Changing a minibinder against a bacterial carrier domain-containing protein

The target is a bacterial carrier domain-containing protein.

Target sequence: MQVTALDIPAQIRTYITHNLLFGDESLIYSDEDSFLERGIVDSLGVIELVTFLEAQFGISVADHELIPENFDSVKNLAEYVARKLETATLAEAPRSSFDLGEAYAGP

Starting binder sequence: SERAALEYFALAFVQGFPEEKRRVKELIREGDYEALFRFIRENFGSEEYREAFERFERIYRRLMQ

The two are predicted to dock like this:
Amino acid sequence: MQVTALDIPAQIRTYITHNLLFGDESLIYSDEDSFLERGIVDSLGVIELVTFLEAQFGISVADHELIPENFDSVKNLAEYVARKLETATLAEAPRSSFDLGEAYAGP
Amino acid sequence: SERAALEYFALAFVQGFPEEKRRVKELIREGDYEALFRFIRENFGSEEYREAFERFERIYRRLMQ
């Protein structure tokens, strides 16, 4: 994976600003601000976010995962995406011989 | 859970619609998810909202199984 956890929030913020807020940077908010309380996202915006996340990060968003704990802030989205990528990486990542040597004697 | 997802999506539908938001919050508080589904279908079941409503409907169907 070339995407790091530090890049995920920035990519999400950029998407929201340009596509949901139409470039209006005067709407300053924190990554922890609620999308519903701040009026940043409506039902169509949720669908656009799902499409963006699936296309940008290669994850699959299940219907039951569309909950506030995953979707109601930039922080929630970033953590959700990181969890999805970690699960996909573990399923696809081969173990290397270096991993087998991780506990070798140090001193 | 399907319940949490249904409630979240219903609140997202009514963003920008104060009267509808008040009704949705009331239905959620009462736990009347059949009435909640009918309300969203009646008000947001048009082609403009097709993809959002289809996902909402799938969540509802699973919750009520």

All structures and binding outcomes here are computed, reflecting a model's assessment of the interface rather than any measurement.

What happens when the binder takes Y8F in helix 1 and R62I in helix 4?

Result: The mutant is predicted to bind more tightly and becomes the reference, the design on which changes are made and judged. Position 8 loses its hydrogen bond to the backbone of target F71, but keeps its contacts with target L36, I67, P68, F71 and D72 and adds V46 and L66. Binder E2 also meets target H64. Position 62 has no lasting contact before or after, so a better hydrophobic fit at position 8 is the likelier cause, though the pair cannot prove it.

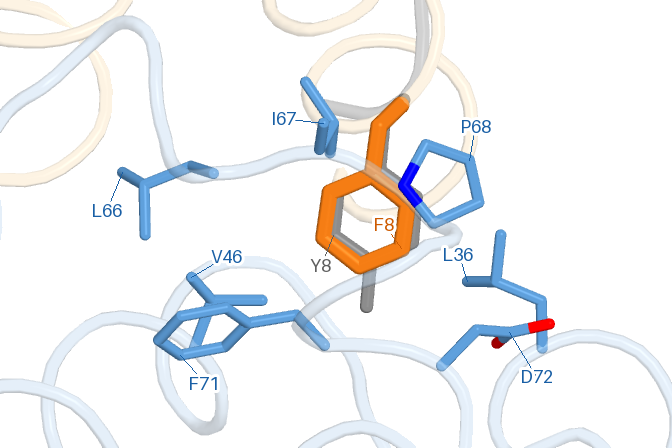
Y8F among target L36, V46, L66, I67 and F71, with the old side chain gray, the new one orange and target residues blue. Dashes in these pictures mark polar contacts in a single prediction; some don't hold up in repeat predictions, and the text doesn't count them.

What does R55Y do in the binder's helix 4?

Result: By the model, this mutant is far less likely to bind. R55 lies against target I47 and forms a salt bridge with target D63. Tyrosine cannot supply that charge, but the mutant has no reliable modelled placement, so the cause stays uncertain.

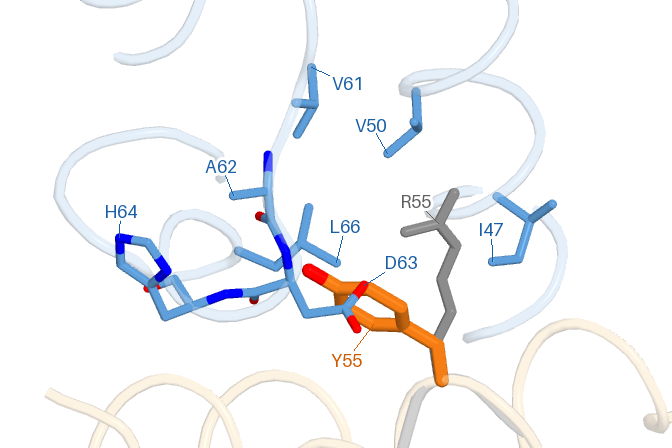
R55Y laid onto the earlier design's pose, near target I47, V50, D63 and L66.

How does the binder fare with F13L in helix 1?

Result: The change is expected to reduce affinity sharply. Both side chains touch target S43, although binder A52 loses its own contact with that serine. The larger ring may help hold helices 1 and 4 in position around it.

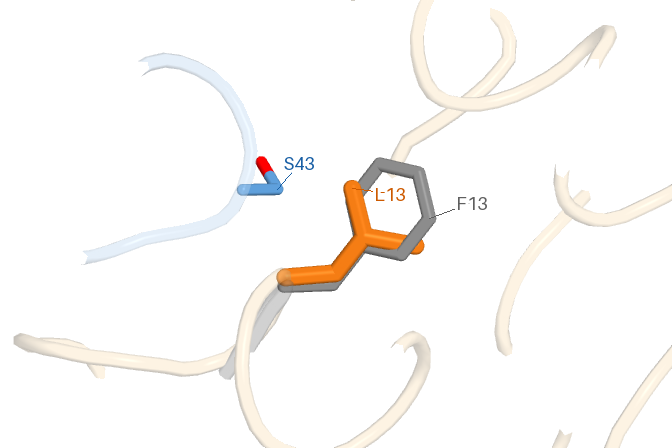
F13L beside target S43.

Suppose the binder takes F13M together with A52P in helix 4?

Result: Weaker binding is predicted. M13 still touches target S43, and P52 adds target L44 to alanine's contacts with S43 and I47. Binder F9 also reaches target I47, and binder R55 reaches target L66. These gains do not explain the decline; losing the ring or putting proline in a helix might.

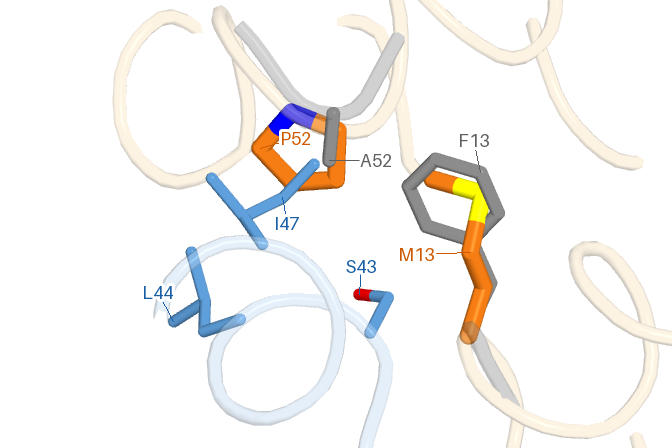
A52P and F13M with target S43, L44 and I47.

What about A12Y in the binder's helix 1?

Result: The model makes binding much less likely. A12 sits against target D42 and S43, with a backbone-to-backbone hydrogen bond to S43. Tyrosine keeps these, reaches target L36, V41 and V46, and hydrogen bonds to the backbone of target F71. Yet binder F8 and F9 both lose target V46, suggesting that the large ring displaces its neighbours.

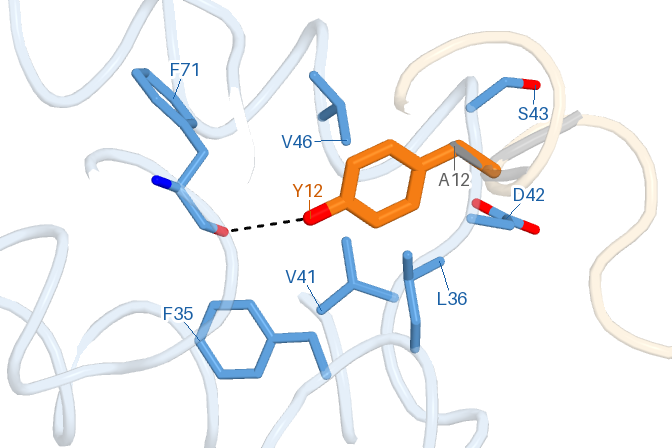
A12Y among target L36, V41, D42, S43, V46 and F71.

What follows from pairing A4E in binder helix 1 with R55W in helix 4?

Result: Predicted affinity is about the same, and the reference stays. E4 keeps alanine's contact with target I67 but brings a negative charge near target E69. W55 gives up the salt bridge and lies across target I47, V50, D63 and L66, while binder F9 and R58 add packing against target I47 and D63, respectively. Broader packing may offset poorer electrostatics.

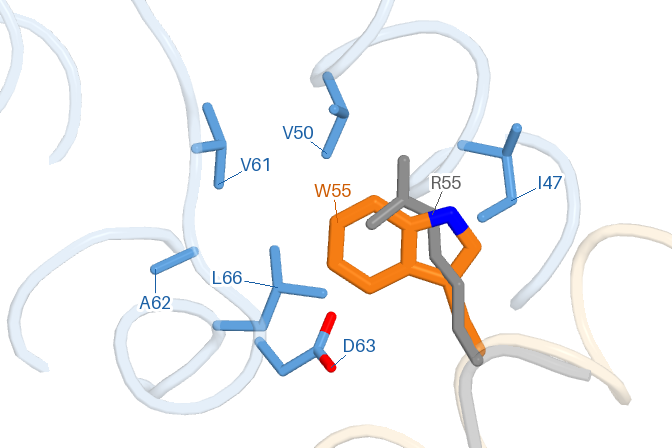
R55W with target I47, V50, D63 and L66.

How does F8T, in helix 1, affect the binder?

Result: It becomes far less likely to bind, by the model. F8 nestles among target L36, V46, L66, I67, P68, F71 and D72, whereas the threonine mutant cannot be placed with confidence. A short polar side chain probably leaves this largely hydrophobic pocket unfilled.

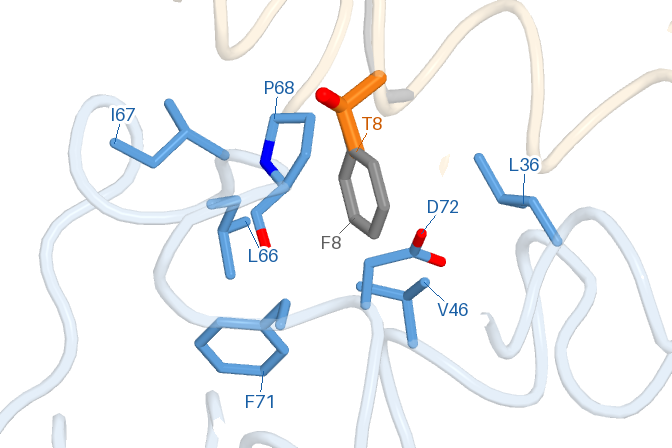
F8T laid onto the earlier design's pose, among target L36, V46, L66, I67 and F71.

And Q15L, in the binder loop after helix 1?

Result: A large drop in affinity is expected. Glutamine touches target L36 and D42 and hydrogen bonds to the L36 backbone. Leucine touches target G39 and D42 but loses L36 altogether. Its side chain cannot hydrogen bond, which plausibly removes an anchor for the loop.

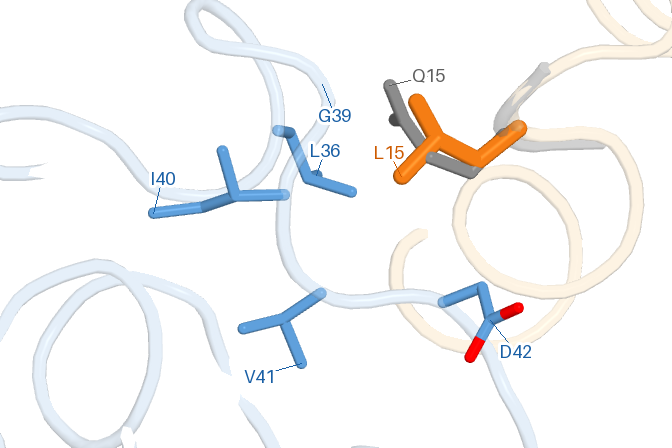
Q15L near target L36, G39 and D42.

What comes of F9M in the binder's helix 1?

Result: The change is expected to enhance affinity, and it joins the reference. Methionine retains target V46 and L66 while letting go of S43. Binder R55 trades its contact with target I47 for a hydrogen bond to the backbone of target V61. A flexible hydrophobic chain may let the surfaces settle together better than a rigid ring does.

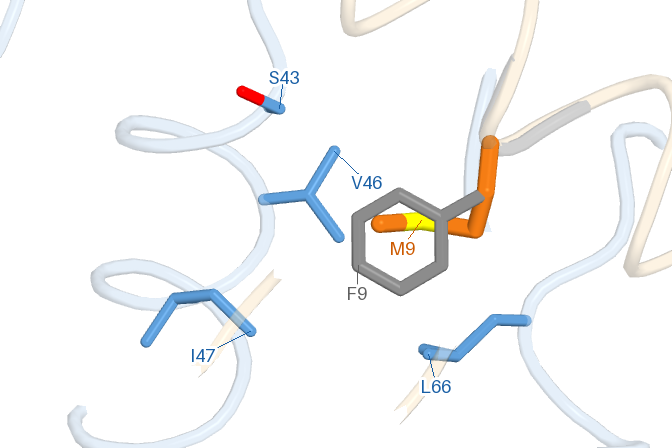
F9M with target S43, V46, I47 and L66.

What if the binder takes K21Y in helix 2 and E51M in helix 4?

Result: By the model, binding is about as likely as before, and neither change is kept. Position 21 has no steady target partner in either form. Position 51 touches target I47 as glutamate or methionine, so extra hydrophobic character there seems to offer little.

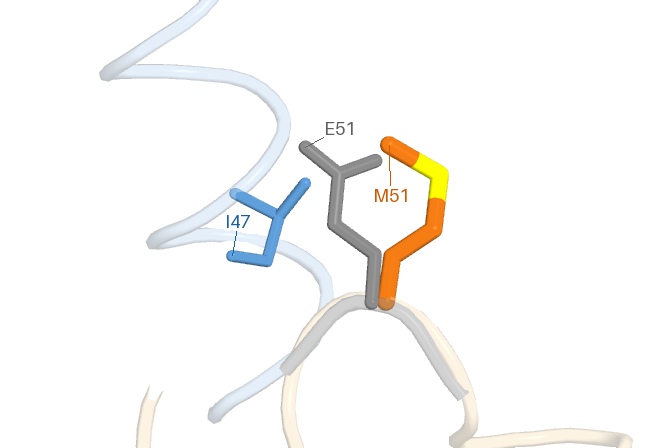
E51M beside target I47.

How do F8M and A12R act together in binder helix 1?

Result: This mutant is predicted to bind far more weakly. No dependable arrangement emerges to show what becomes of the F8 pocket contacts or the fit of A12 against target D42 and S43. Losing the ring, crowding position 12, or both could be responsible.

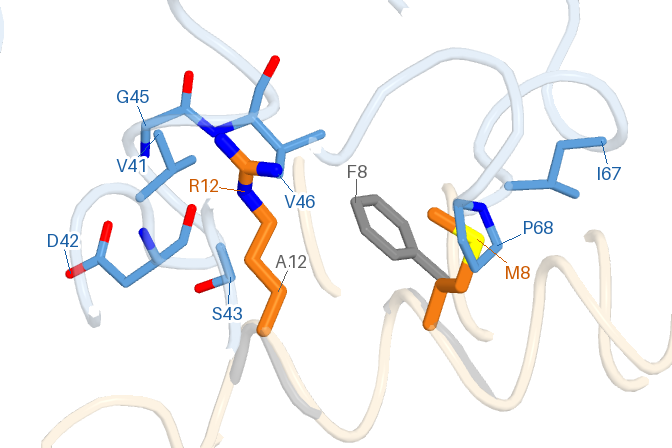
F8M and A12R laid onto the earlier design's pose, near target D42, S43, V46, I67 and P68.

What about S1L at the binder's N terminus, with F8W in helix 1?

Result: Binding is much less likely, by the model. S1 only grazes target H64 and I67, while F8 is surrounded by target residues. The mutant's placement is uncertain. Tryptophan may be too large for the pocket, though its effect is not isolated.

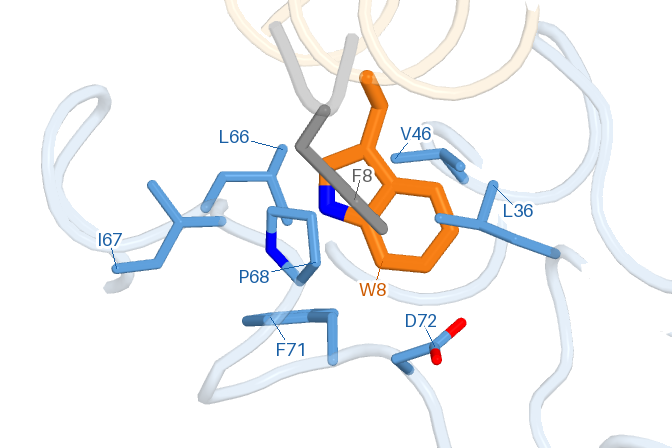
F8W among target L36, V46, L66, I67 and F71.

Suppose A12L in binder helix 1 accompanies A52R in helix 4?

Result: The pair is expected to reduce affinity greatly. Both positions keep their old contacts. L12 adds target L36 and V46, R52 adds target L44 and a hydrogen bond to S43, and binder R55 regains target I47. However, binder F8 loses target V46, and binder M9 loses both V46 and L66. As with A12Y, bulk seems to disturb the central packing, although either change could contribute.

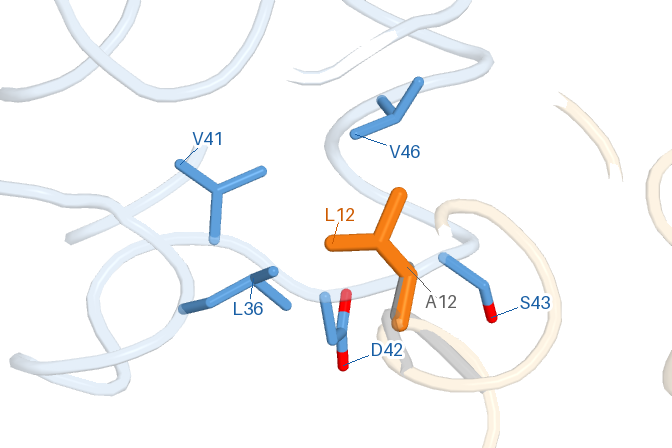
A12L with target L36, V41, D42, S43 and V46.

What do A5S and L11R do in binder helix 1?

Result: The mutant is more likely to bind, by the model, and both changes enter the reference. S5 keeps alanine's contact with target H64 and adds hydrogen bonds to the backbones of target D63, H64 and L66. R11 rests on target L36, as leucine does. The new bonds are a plausible explanation, but the two changes are not tested separately.

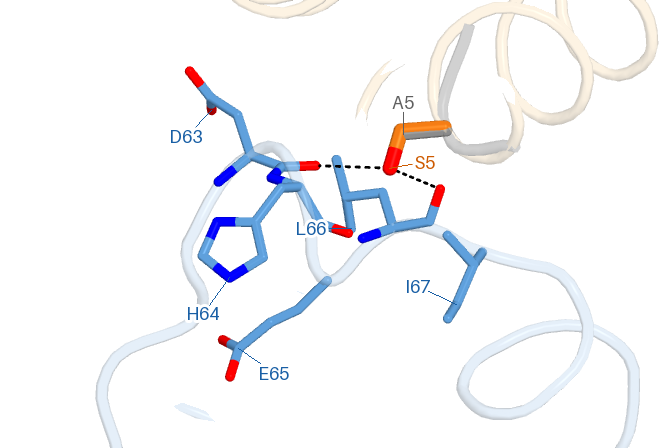
A5S beside target D63, H64 and L66.

What happens with F8Y in helix 1 of this reference?

Result: The mutant is predicted to bind more weakly. Tyrosine touches the same target residues as phenylalanine and adds a hydrogen bond to the backbone of target F71. That bond may not repay the cost of taking a hydroxyl out of water. Made alone, this change isolates the predicted preference for phenylalanine.

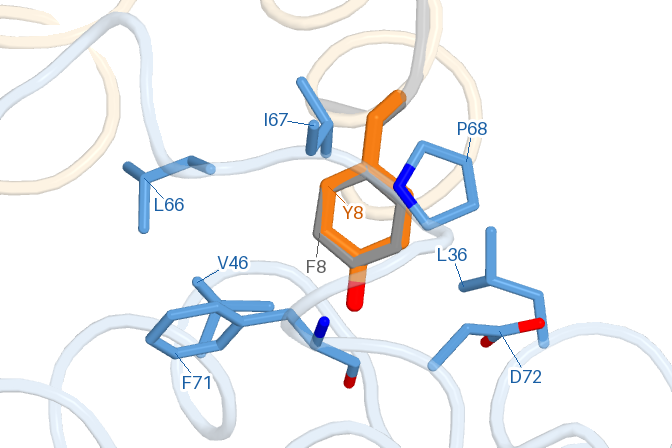
F8Y among target L36, V46, L66, I67 and F71.

How does the binder respond to A4L and S5M in helix 1?

Result: Tighter binding is predicted, and the reference takes both changes. L4 stays on target I67. M5 gives up serine's hydrogen bonds and its contact with target H64 to lie against target D63 and L66. Binder M9 gains target S43, and binder I59 gains H64. Larger nonpolar side chains may outweigh the lost bonds, though neither can take sole credit.

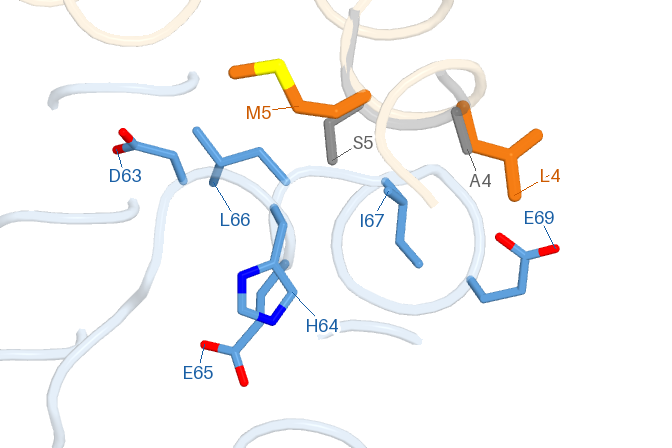
S5M and A4L with target D63, H64, L66 and I67.

What is the effect of R58L in binder helix 4?

Result: Expected affinity falls steeply. The salt bridge from R58 to target D63 disappears, and leucine finds no stable partner. Binder M5 also loses D63, and binder M9 loses target L66, suggesting that the charge pair helps seat the nearby packing.

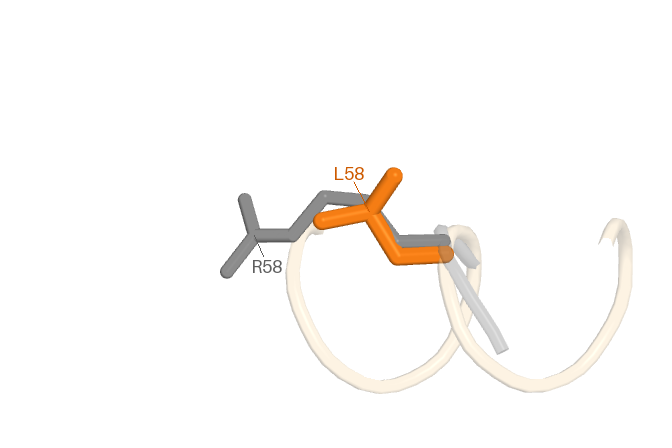
R58L with the old binder laid onto the new pose and no target residue close enough to draw.

What if M5F in binder helix 1 is paired with E48W in the loop before helix 4?

Result: The model finds this mutant far less likely to bind. F5 keeps methionine's contacts with target D63 and L66, and W48 rests on target L44, which E48 only brushes. Binder R55 gains target I47, but binder M9 loses L66. The ring at position 5 may crowd M9, though the contacts do not settle which change is responsible.

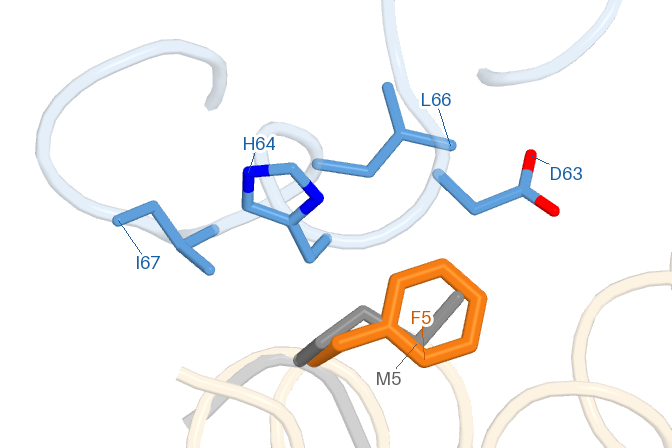
M5F near target D63, H64, L66 and I67.

How do F8W and M9V fare together in binder helix 1?

Result: Much weaker binding is predicted. In the reference, both positions touch target V46 and L66; the mutant yields no trustworthy arrangement. A larger ring beside a shorter, branched side chain may fit that surface poorly, but their effects cannot be separated.

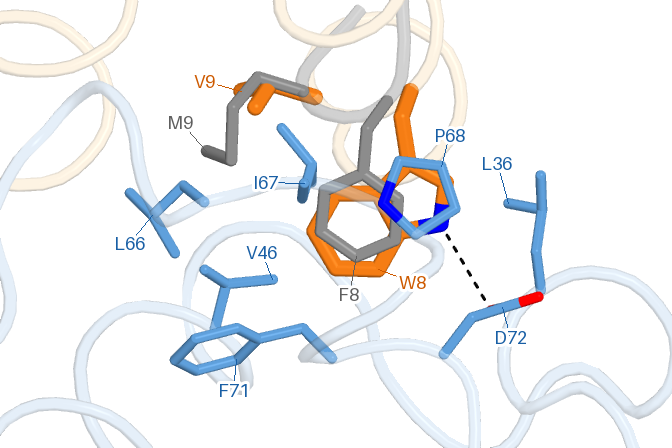
F8W and M9V among target L36, V46, L66, I67 and F71.

The best design overall carries A4L, A5M, Y8F, F9M, L11R and R62I. It is predicted to bind far more tightly than the starting binder, and its interface is modelled with confidence.

Final binder sequence: SERLMLEFMARAFVQGFPEEKRRVKELIREGDYEALFRFIRENFGSEEYREAFERFERIYRILMQ

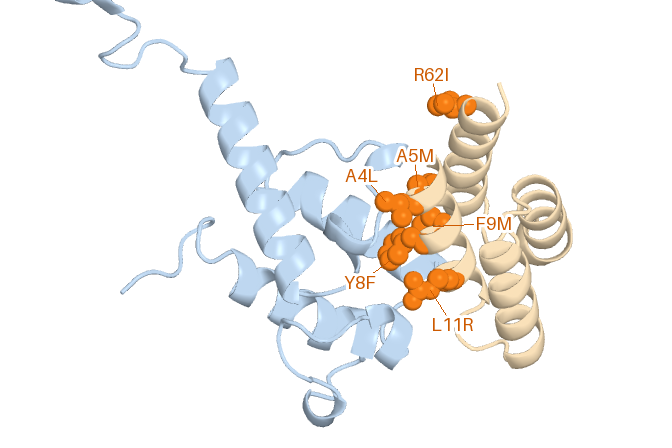
The whole final complex, with the target pale blue, the binder pale orange and side chains that differ from the start as orange spheres.

What, then, does this target want from a binder? In helix 1, the predictions favor phenylalanine at position 8, in the pocket lined by target L36, V46, L66, I67, P68 and F71, with methionine beside it at position 9. They favor a small alanine at position 12 and phenylalanine at 13 against target S43, followed by glutamine at 15 to hydrogen bond with the backbone of target L36. Binder L4 and M5 are favored as a pair along target D63, L66 and I67. In helix 4, the predictions favor arginines at 55 and 58 to pair with target D63, although tryptophan at 55 is tolerated alongside A4E. Binder R11 and I62 arrive with other changes, so their own value is unknown.

The predictions argue against a polar side chain at binder position 8, and every pairing that puts methionine or tryptophan there also fares poorly. They likewise disfavor bulk at position 12, loss of the ring at 13, tyrosine at 55, and leucine in place of Q15 or R58. Above all, they favor preserving the fit of binder F8 and M9 against target V46 and L66 over adding contacts around them.